# Nanobody edits against a bacterial dehydrogenase

The target was the bacterial enzyme 2,5-dichloro-2,5-cyclohexadiene-1,4-diol dehydrogenase. The site comprised several loops and neighbouring helices, mixing hydrophobic side chains with hydroxyl and backbone groups.

Target sequence: MTAVHYEDMRNKVALVTGAASGIGEACARQFAAQGCRLLLMDRDEERLHGLSQALGAIAAPGSVTDEATVSAAVDSCLRHFGGLDYAVNSAGVAGAPAAIAETTLDAWQEVININLTGVFLCLKHQLRVMQAAGSGAIVNIASGAGVIATPHLSPYCASKHGVLGLTRTAAMELATGGVRINAVLPGSTQTPMLEASLQQGPQLEKMILASIPCGRMGSAEEIAAAALWLCSSQASYVNGHSLVVDGGTLCR

Starting nanobody (VHH) sequence: EVQLVESGGGLVQPGRSLTLSCAASGFTVSENIMGWYRQAPGKQRELVAAIFKDLTDYADSVKGRFTISRDNAKNSIYLQMNSLRPEDTALYYCARFLPVDVHGLLPVWGQGTQVTVSS

Predicted complex (target, then binder):
């Protein structure tokens, strides 16, 4: 919880999807601490309203899979704040594990629609506003699953690989336009869902920790810190990048 | 196709031993966190033992009596159960854990093999 100050973020406008929990919530809180004006999106309307009230943010409940909802959220940034400077696209689901041959089309479509199509829709409308303004920074929350195989999670794996493709493509399209688009690839991150699972099988925590080179899970706050840095002027020469934040898991 | 097939269960007297086997196909056991769960009638499933690379760990109730091991050539794990007690009676499951990034661990189970310890 080291306080890093980005003076140039003061009064800037940030949009965060998946904002009601986990990495998205941590991003929202850190943008608020920098003095950003915020619009927050999440399907969980109750948790979203609680967070938005606490941070003085505008709540935009709904799914990233609904283009009208995404478009309206971006337009709301323009109406209420006059623009959009930063976006963090953090909405996602893992899906139920199954071998590829046993994965139903419905299960596949659910994950693809949220993790990949949702990021596309968010990029489409965020870039419309940022390109017109000639400035902006977007961070897509991907995963280590975007660069390695994840058996039994094929829709998740495919969606996260696809997010990196979207990131690089958008970065090249906007390369001279003052808009940067990057991705963060988190490793194992401590979340309330994981903590509940570990209470029922505490021997597994040792195995997870042993699988991570630095010996611990990351925090949502550590992932959010990377996302904010990528949005900041300190990362002005970073574009199209897939930044791994995983305690060394992938490099060994 | 991914499968976990448990075998080796049965009816045994207290104080005796059993070895459970789990043959895996469709993935490599040495590259995964593997374990054994058990579920007694009317109880929740509980983790009994886990193995990853050279690391093993055990539930307190079985420590010193049960041993998990792995045979990479046969793509299998085993549970050696010594000094069995009536409270070890349960359906025993082989499990593979999927250590997903932010979404936690997702165990994938076999069908289970019954161990009954009674006089």
């Amino acid at each position: 919880m080291t306080a890093v100050h980005y003076e140039d973020m003061r009064n800037k406008v940030a949009l965060v999807t998946g904002a009601a929990s986990g990495i998205g919530e941590a991003c929202a809180r850190q943008f608020a601490a920098q003095g950003c004006r915020l619009l927050l999106m999440d399907r969980d309307e109750e948790r979203l309203h609680g967070l938005s009230q606490a941070l003085g943010a505008i709540a935009a409940p709904g799914s990233v899979t609904d283009e009208a909802t995404v478009s309206a959220a971006v337009d709301s940034c323009l109406r209420h704040f006059g623009g959009l400077d930063y976006a963090v696209n953090s909405a996602g689901v893992a899906g139920a594990p199954a071998a590829i041959a046993e994965t139903t089309l419905d299960a596949w479509q659910e994950v693809i629609n949220i993790n990949l199509t949702g990021v596309f829709l968010c990029l489409k409308h965020q870039l419309r506003v940022m390109q017109a303004a000639g400035s902006g920074a977007i961070v897509n929350i991907a995963s280590g699953a975007g660069v390695i195989a994840t058996p039994h999670l094929s829709p998740y794996c495919a969606s996260k690989h696809g997010v990196l493709g979207l990131t690089r493509t958008a970065a090249m399209e906007l390369a001279t336009g003052g808009v940067r688009i990057n991705a963060v690839l988190p490793g194992s991150t401590q979340t309330p869902m994981l903590e509940a699972s570990l209470q029922q099988g505490p021997q597994l925590e040792k195995m997870i920790l042993a699988s991570i080179p630095c010996g611990r899970m990351g925090s949502a706050e550590e992932i959010a810190a990377a996302a904010l840095w990528l949005c900041s002027s300190q990362a002005s020469y970073v574009n199209g990048h897939s930044l791994v934040v995983d305690g060394g898991t992938l490099c060994r | 196709e991914v499968q976990l097939v448990e075998s080796g269960g049965g009816l045994v007297q207290p104080g005796r031993s059993l070895t459970l086997s789990c043959a895996a196909s469709g993935f490599t056991v040495s590259e995964n966190i593997m374990g054994w769960y058990r579920q007694a009638p009317g109880k929740q499933r509980e983790l009994v033992a886990a193995i990853f690379k050279d690391l093993t760990d055990y539930a307190d109730s079985v420590k010193g009596r049960f041993t998990i091991s792995r045979d990479n050539a046969k793509n299998s794990i085993y549970l050696q159960m010594n000094s069995l007690r009536p409270e070890d009676t349960a359906l025993y499951y082989c499990a593979r854990f999927l250590p997903v990034d932010v979404h936690g661990l997702l165990p994938v189970w076999g069908q289970g093999t019954q161990v009954t310890v009674s006089s």

Numbering is sequential along each chain and follows no antibody scheme. Initially, the binder's CDR3 reached target residues including A94, S143, L153 and Y156, while CDR1 and CDR2 gathered around the target's helical M207. All structures and binding effects described here came from computation, not measurement.

## Step 1: I33->T and H103->F

Binder I33 in CDR1 lay against target M207, and binder H103 in CDR3 against target V93, A94 and Y156. With threonine and phenylalanine in their places, the modelled interaction got weaker, and the start remained the current lead. No reliable pose emerged, and neither edit could be blamed alone.

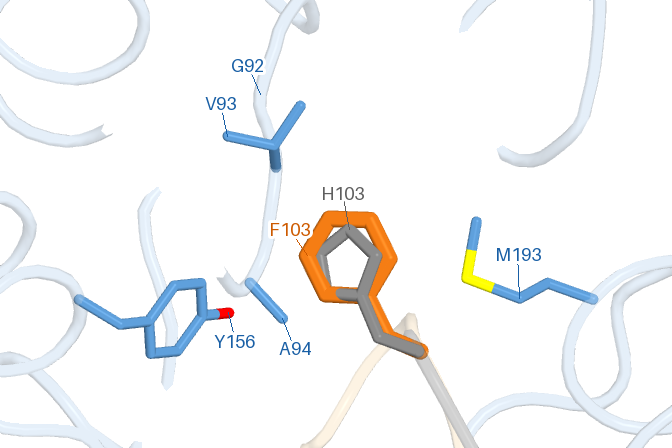
H103->F near target V93, A94 and Y156, with the old side chain gray, the new one orange and target residues blue. The close-ups each come from a single predicted structure, whose polar contacts are dashed; only those that persist from model to model count as bonds in the text.

## Step 2: L55->D and L106->D

Aspartate replaced binder L55 in CDR2, which touched target M207, and binder L106 in CDR3, which touched target P97 and L153. The pair weakened the modelled interaction and was dropped. The pose was uncertain, but putting charge against hydrophobic partners was plausibly costly.

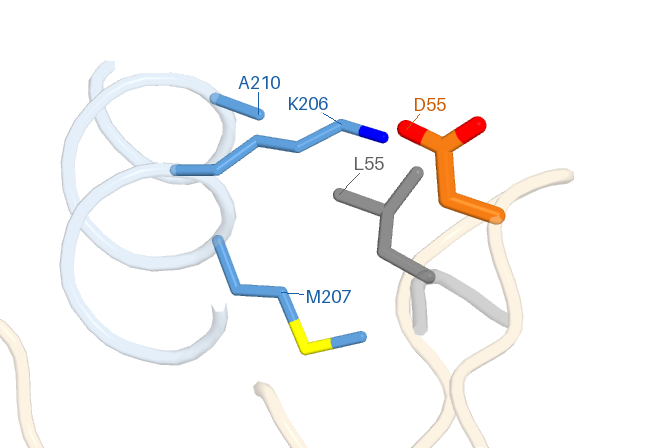
L55->D beside target K206, M207 and A210.

## Step 3: Y58->I and H103->L

Binder Y58 in CDR2 had no lasting target contact, while H103 rested on target V93, A94 and Y156. Predicted strength stayed about level, so neither edit was kept. L103 met target L153 and hydrogen-bonded through its backbone to target S197, perhaps offsetting the histidine's lost packing.

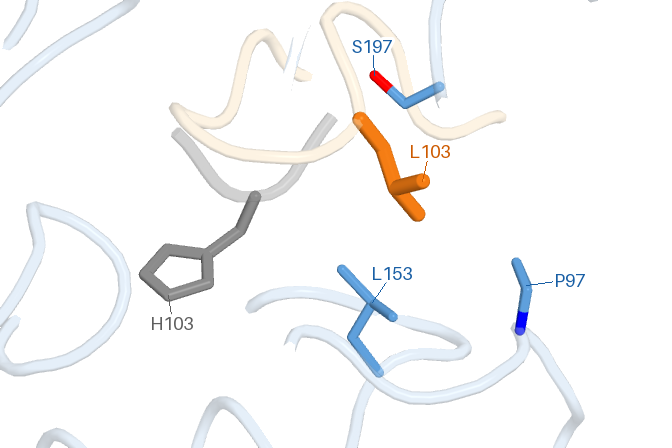
H103->L with target P97, L153 and S197, the old binder overlaid on the new pose.

## Step 4: D57->Q and H103->Y

Binder D57 in CDR2 touched target Q203, and H103 still faced target V93, A94 and Y156. The modelled interaction got stronger, making this pair part of the current lead.

Q57 packed against target G201 and Q203 and hydrogen-bonded to the backbone of Q203 and L204. Binder Y103 lay among target A94, P97, L153 and M193, bonding to the backbone of G95. Both longer side chains apparently brought polar tips within reach of the target's main chain, though their contributions were not separated here.

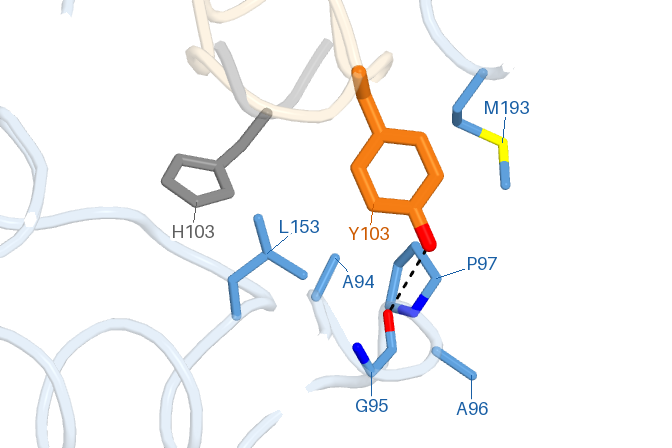
H103->Y with target A94, G95, P97, L153 and M193, the old binder overlaid on the new pose.

## Step 5: Y58->I

Binder Y58, without a regular target partner, was edited alone. The modelled interaction hardly changed, and tyrosine stayed. Isoleucine found no partner either, and losses elsewhere, including binder Q57's bond to target L204, seemed to matter little.

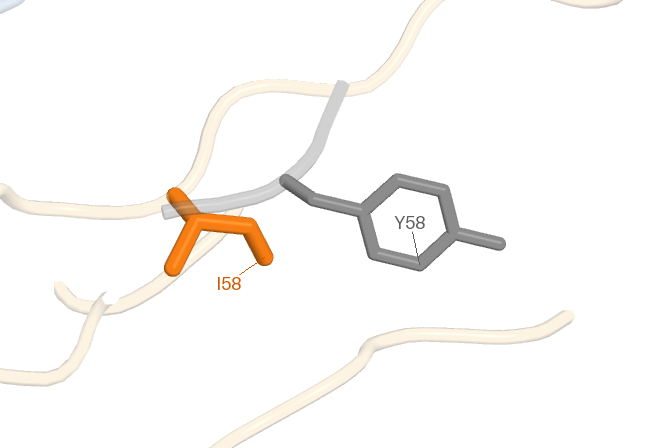
Y58->I, with no target residue near enough to draw.

## Step 6: Y103->N

Binder Y103 contacted target A94, P97, L153 and M193 and the G95 backbone. Asparagine gave a weaker modelled interaction and was discarded. It made only a bond from its own backbone to target S197, suggesting that a small polar side chain could not replace the ring's packing and reach.

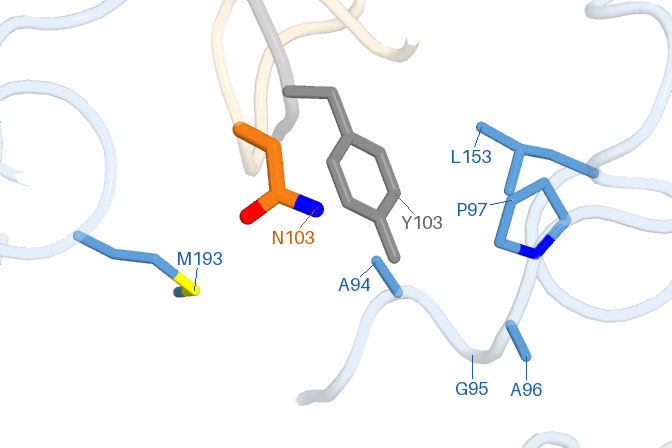
Y103->N among target A94, G95, P97, L153 and M193.

## Step 7: V108->T

Binder V108 in CDR3 leaned on target H152. Threonine left predicted binding much the same and was not adopted. It preserved that contact, probably because the two side chains share a shape.

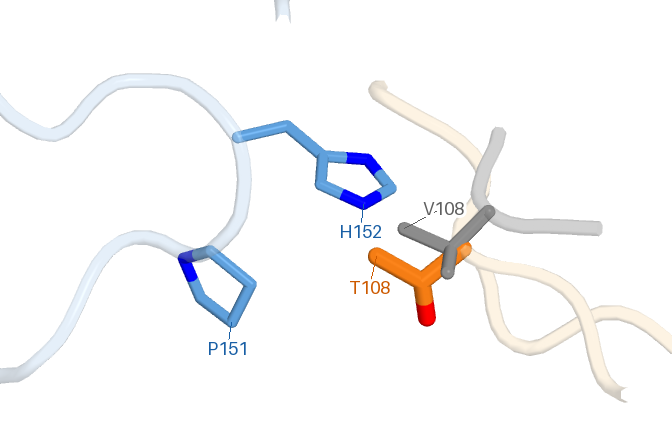
V108->T next to target P151 and H152.

## Step 8: I33->W

In the current lead, binder I33 touched target M207 and S211. The modelled interaction became far weaker with tryptophan, so isoleucine remained. No dependable pose was found; the bulky ring may have lacked room against the helix.

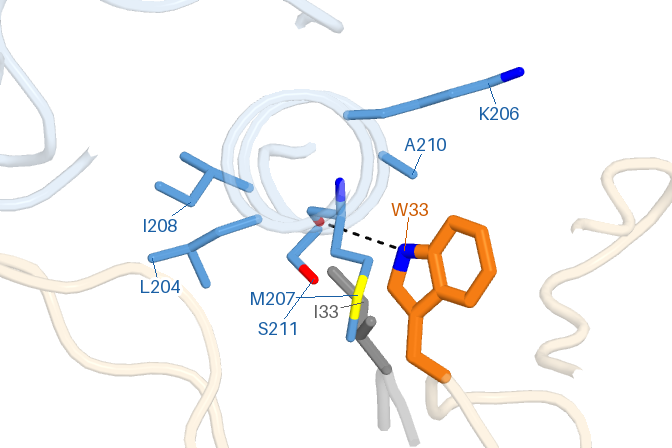
I33->W facing target M207, I208, A210 and S211.

## Step 9: G104->Y

Binder G104 in CDR3 only grazed target S188 and L194. Tyrosine weakened the modelled interaction and was set aside. It reached target L153, but neighbouring binder Y103 lost its hold on target G95 and P97. Glycine's small size or flexibility probably helped seat that neighbour.

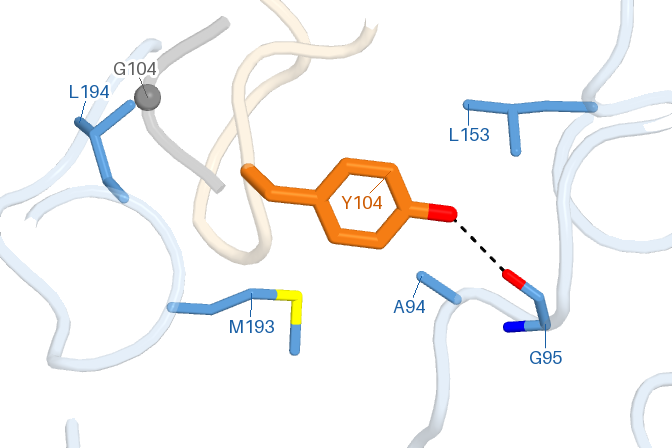
G104->Y near target G95, L153 and L194, the old binder overlaid on the new pose.

## Step 10: T56->M and D101->Q

Binder T56 in CDR2 brushed target Q203 and M207. Binder D101 in CDR3 hydrogen-bonded to target S143 and Y156 and packed against Y156 and G187. Together the edits made the modelled interaction weaker, and both were dropped. M56 remained marginal, while Q101 kept the Y156 bond and met target P186 but lost S143, a plausible though unisolated cause.

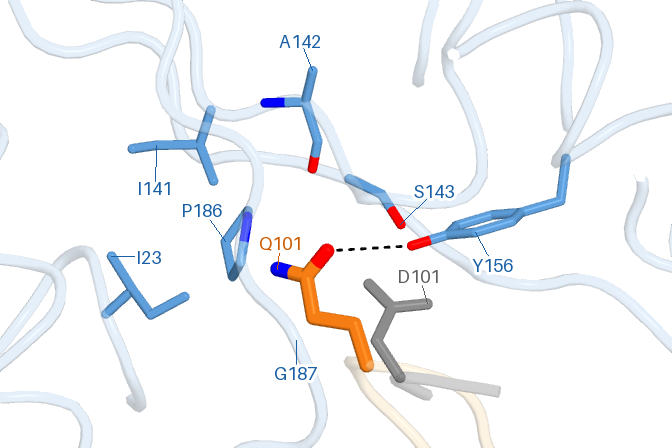
D101->Q among target S143, Y156, P186 and G187.

## Step 11: D101->H

Binder D101, the partner of target S143 and Y156, was now edited alone. A weaker modelled interaction followed, leaving aspartate in place. Histidine yielded no trustworthy pose, but a compact carboxylate likely suited those hydroxyls better than a ring did.

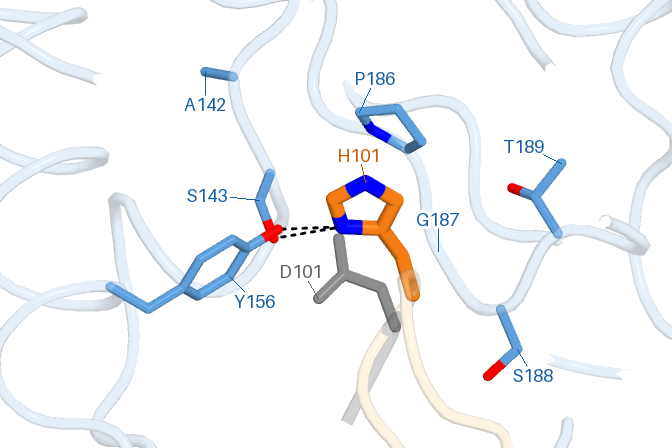
D101->H near target S143, Y156, G187 and T189.

## Step 12: Q57->Y

Binder Q57 touched target G201 and bonded to the backbone of target Q203 and L204. With tyrosine the modelled interaction weakened, so glutamine was retained. The ring touched only target Q200, suggesting that the amide fitted the start of this helix better.

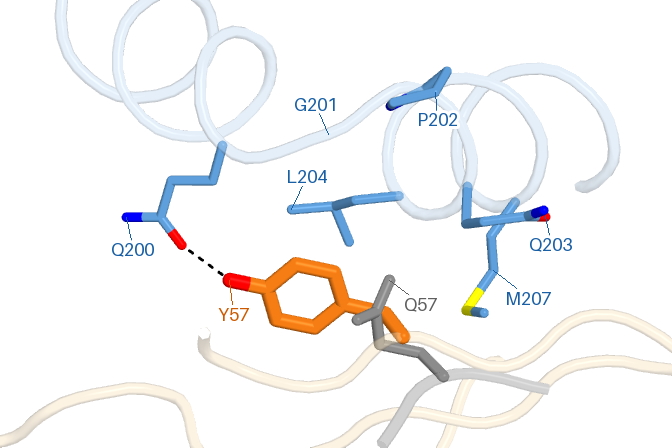
Q57->Y beside target Q200, G201, Q203 and L204.

## Step 13: P99->V

Binder P99 in CDR3 made only glancing contact with target R252. Valine made the modelled interaction far stronger and entered the current lead.

The pose shifted. Binder V99 and I33 both met target I208, binder V2 reached target H152, and binder K53 bonded to the backbone of target A210. Some contacts disappeared, including binder L98's with target P151. Removing proline's backbone constraint may have let the nanobody settle differently, while valine supplied hydrophobic packing.

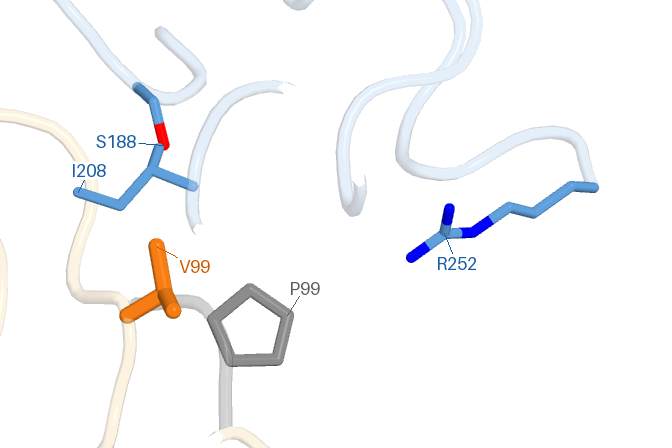
P99->V with target S188, I208 and R252.

## Step 14: Y58->I

Binder Y58 still lacked a consistent target contact in the shifted pose. Predicted strength was essentially unchanged by isoleucine, which was not carried forward. It too made no lasting contact, as expected of a position outside the interface.

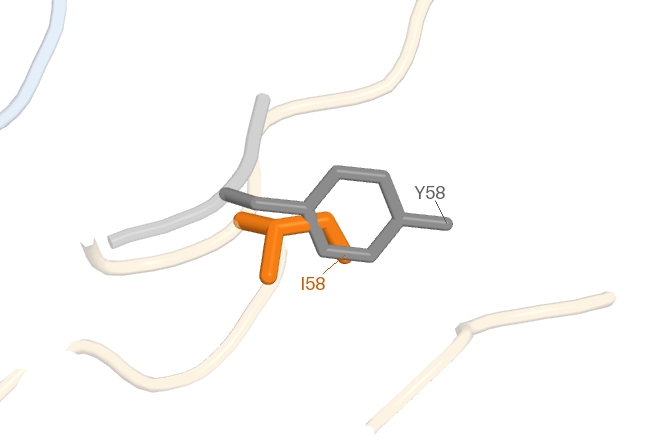
Y58->I, without any target residue in drawing range.

## Step 15: L98->V

Binder L98 in CDR3 sat against target P97 and L153. The modelled interaction strengthened, and valine joined the current lead. V98 kept both partners, while binder R96 gained hydrogen bonds to target H152 and the P151 backbone. The shorter side chain possibly let this target loop approach more closely.

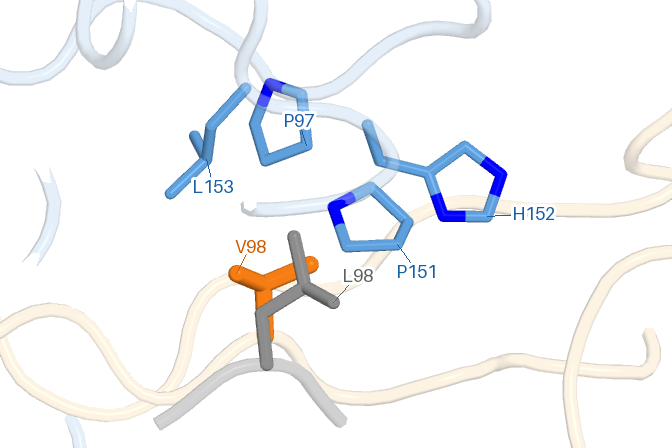
L98->V beside target P97, P151, H152 and L153.

## Step 16: A50->M

Binder A50 in CDR2 touched target M207. Methionine produced a far weaker modelled interaction and was rejected. It contacted target L204 as well as M207, but binder L47, Q57 and R96 lost contacts with target Q200, G201 and P151, respectively. The added bulk probably disturbed the wider fit.

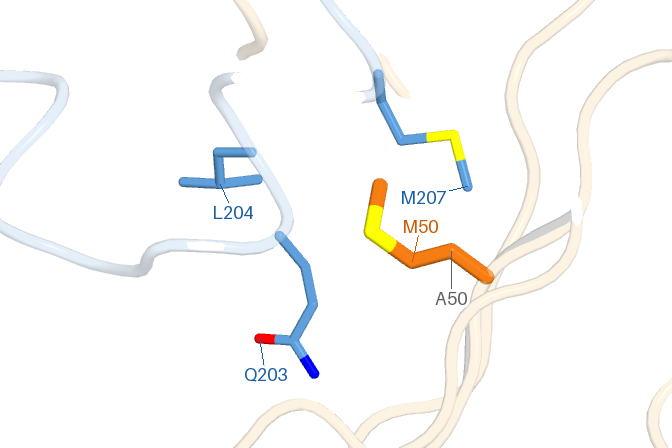
A50->M with target Q203, L204 and M207, the old binder overlaid on the new pose.

## The design with D57->Q, L98->V, P99->V and H103->Y

Best sequence overall: EVQLVESGGGLVQPGRSLTLSCAASGFTVSENIMGWYRQAPGKQRELVAAIFKDLTQYADSVKGRFTISRDNAKNSIYLQMNSLRPEDTALYYCARFVVVDVYGLLPVWGQGTQVTVSS

Its modelled interaction was far stronger than the start's, and its interface was predicted with moderate confidence.

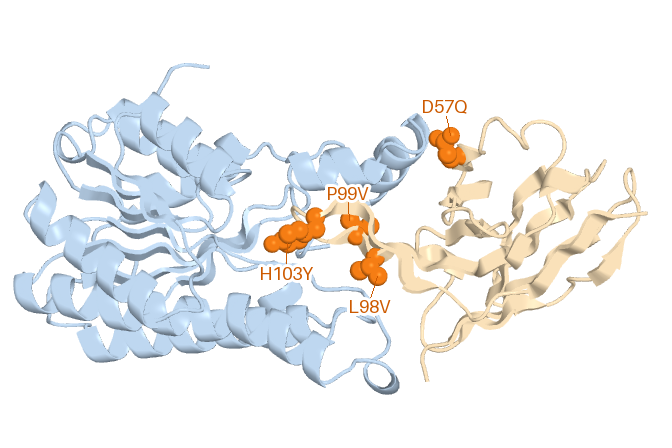
The final complex, with the target pale blue, the binder pale orange and side chains differing from the start as orange spheres.

## What this target wanted from a binder

The predictions favored a CDR3 combining hydrogen bonds with compact hydrophobic packing. They preferred aspartate at binder 101 for target S143 and Y156, valine at binder 98 for target P97 and L153, and especially valine over proline at binder 99, beside target I208. Tyrosine suited binder 103, where it finally packed against target V93, A94, Y156 and M193 and bonded to the G92 and V93 backbone.

Along the target's M207 helix, the favored design had modest hydrophobic side chains at binder 33, 50 and 55, and glutamine at 57 to reach the backbone. The edits tried at binder 58 and 108 made little difference.

The predictions argued most strongly against bulk at binder 33 and 50. They also disfavored tyrosine at 57 or 104, histidine at 101, asparagine at 103, and aspartates placed together at 55 and 106.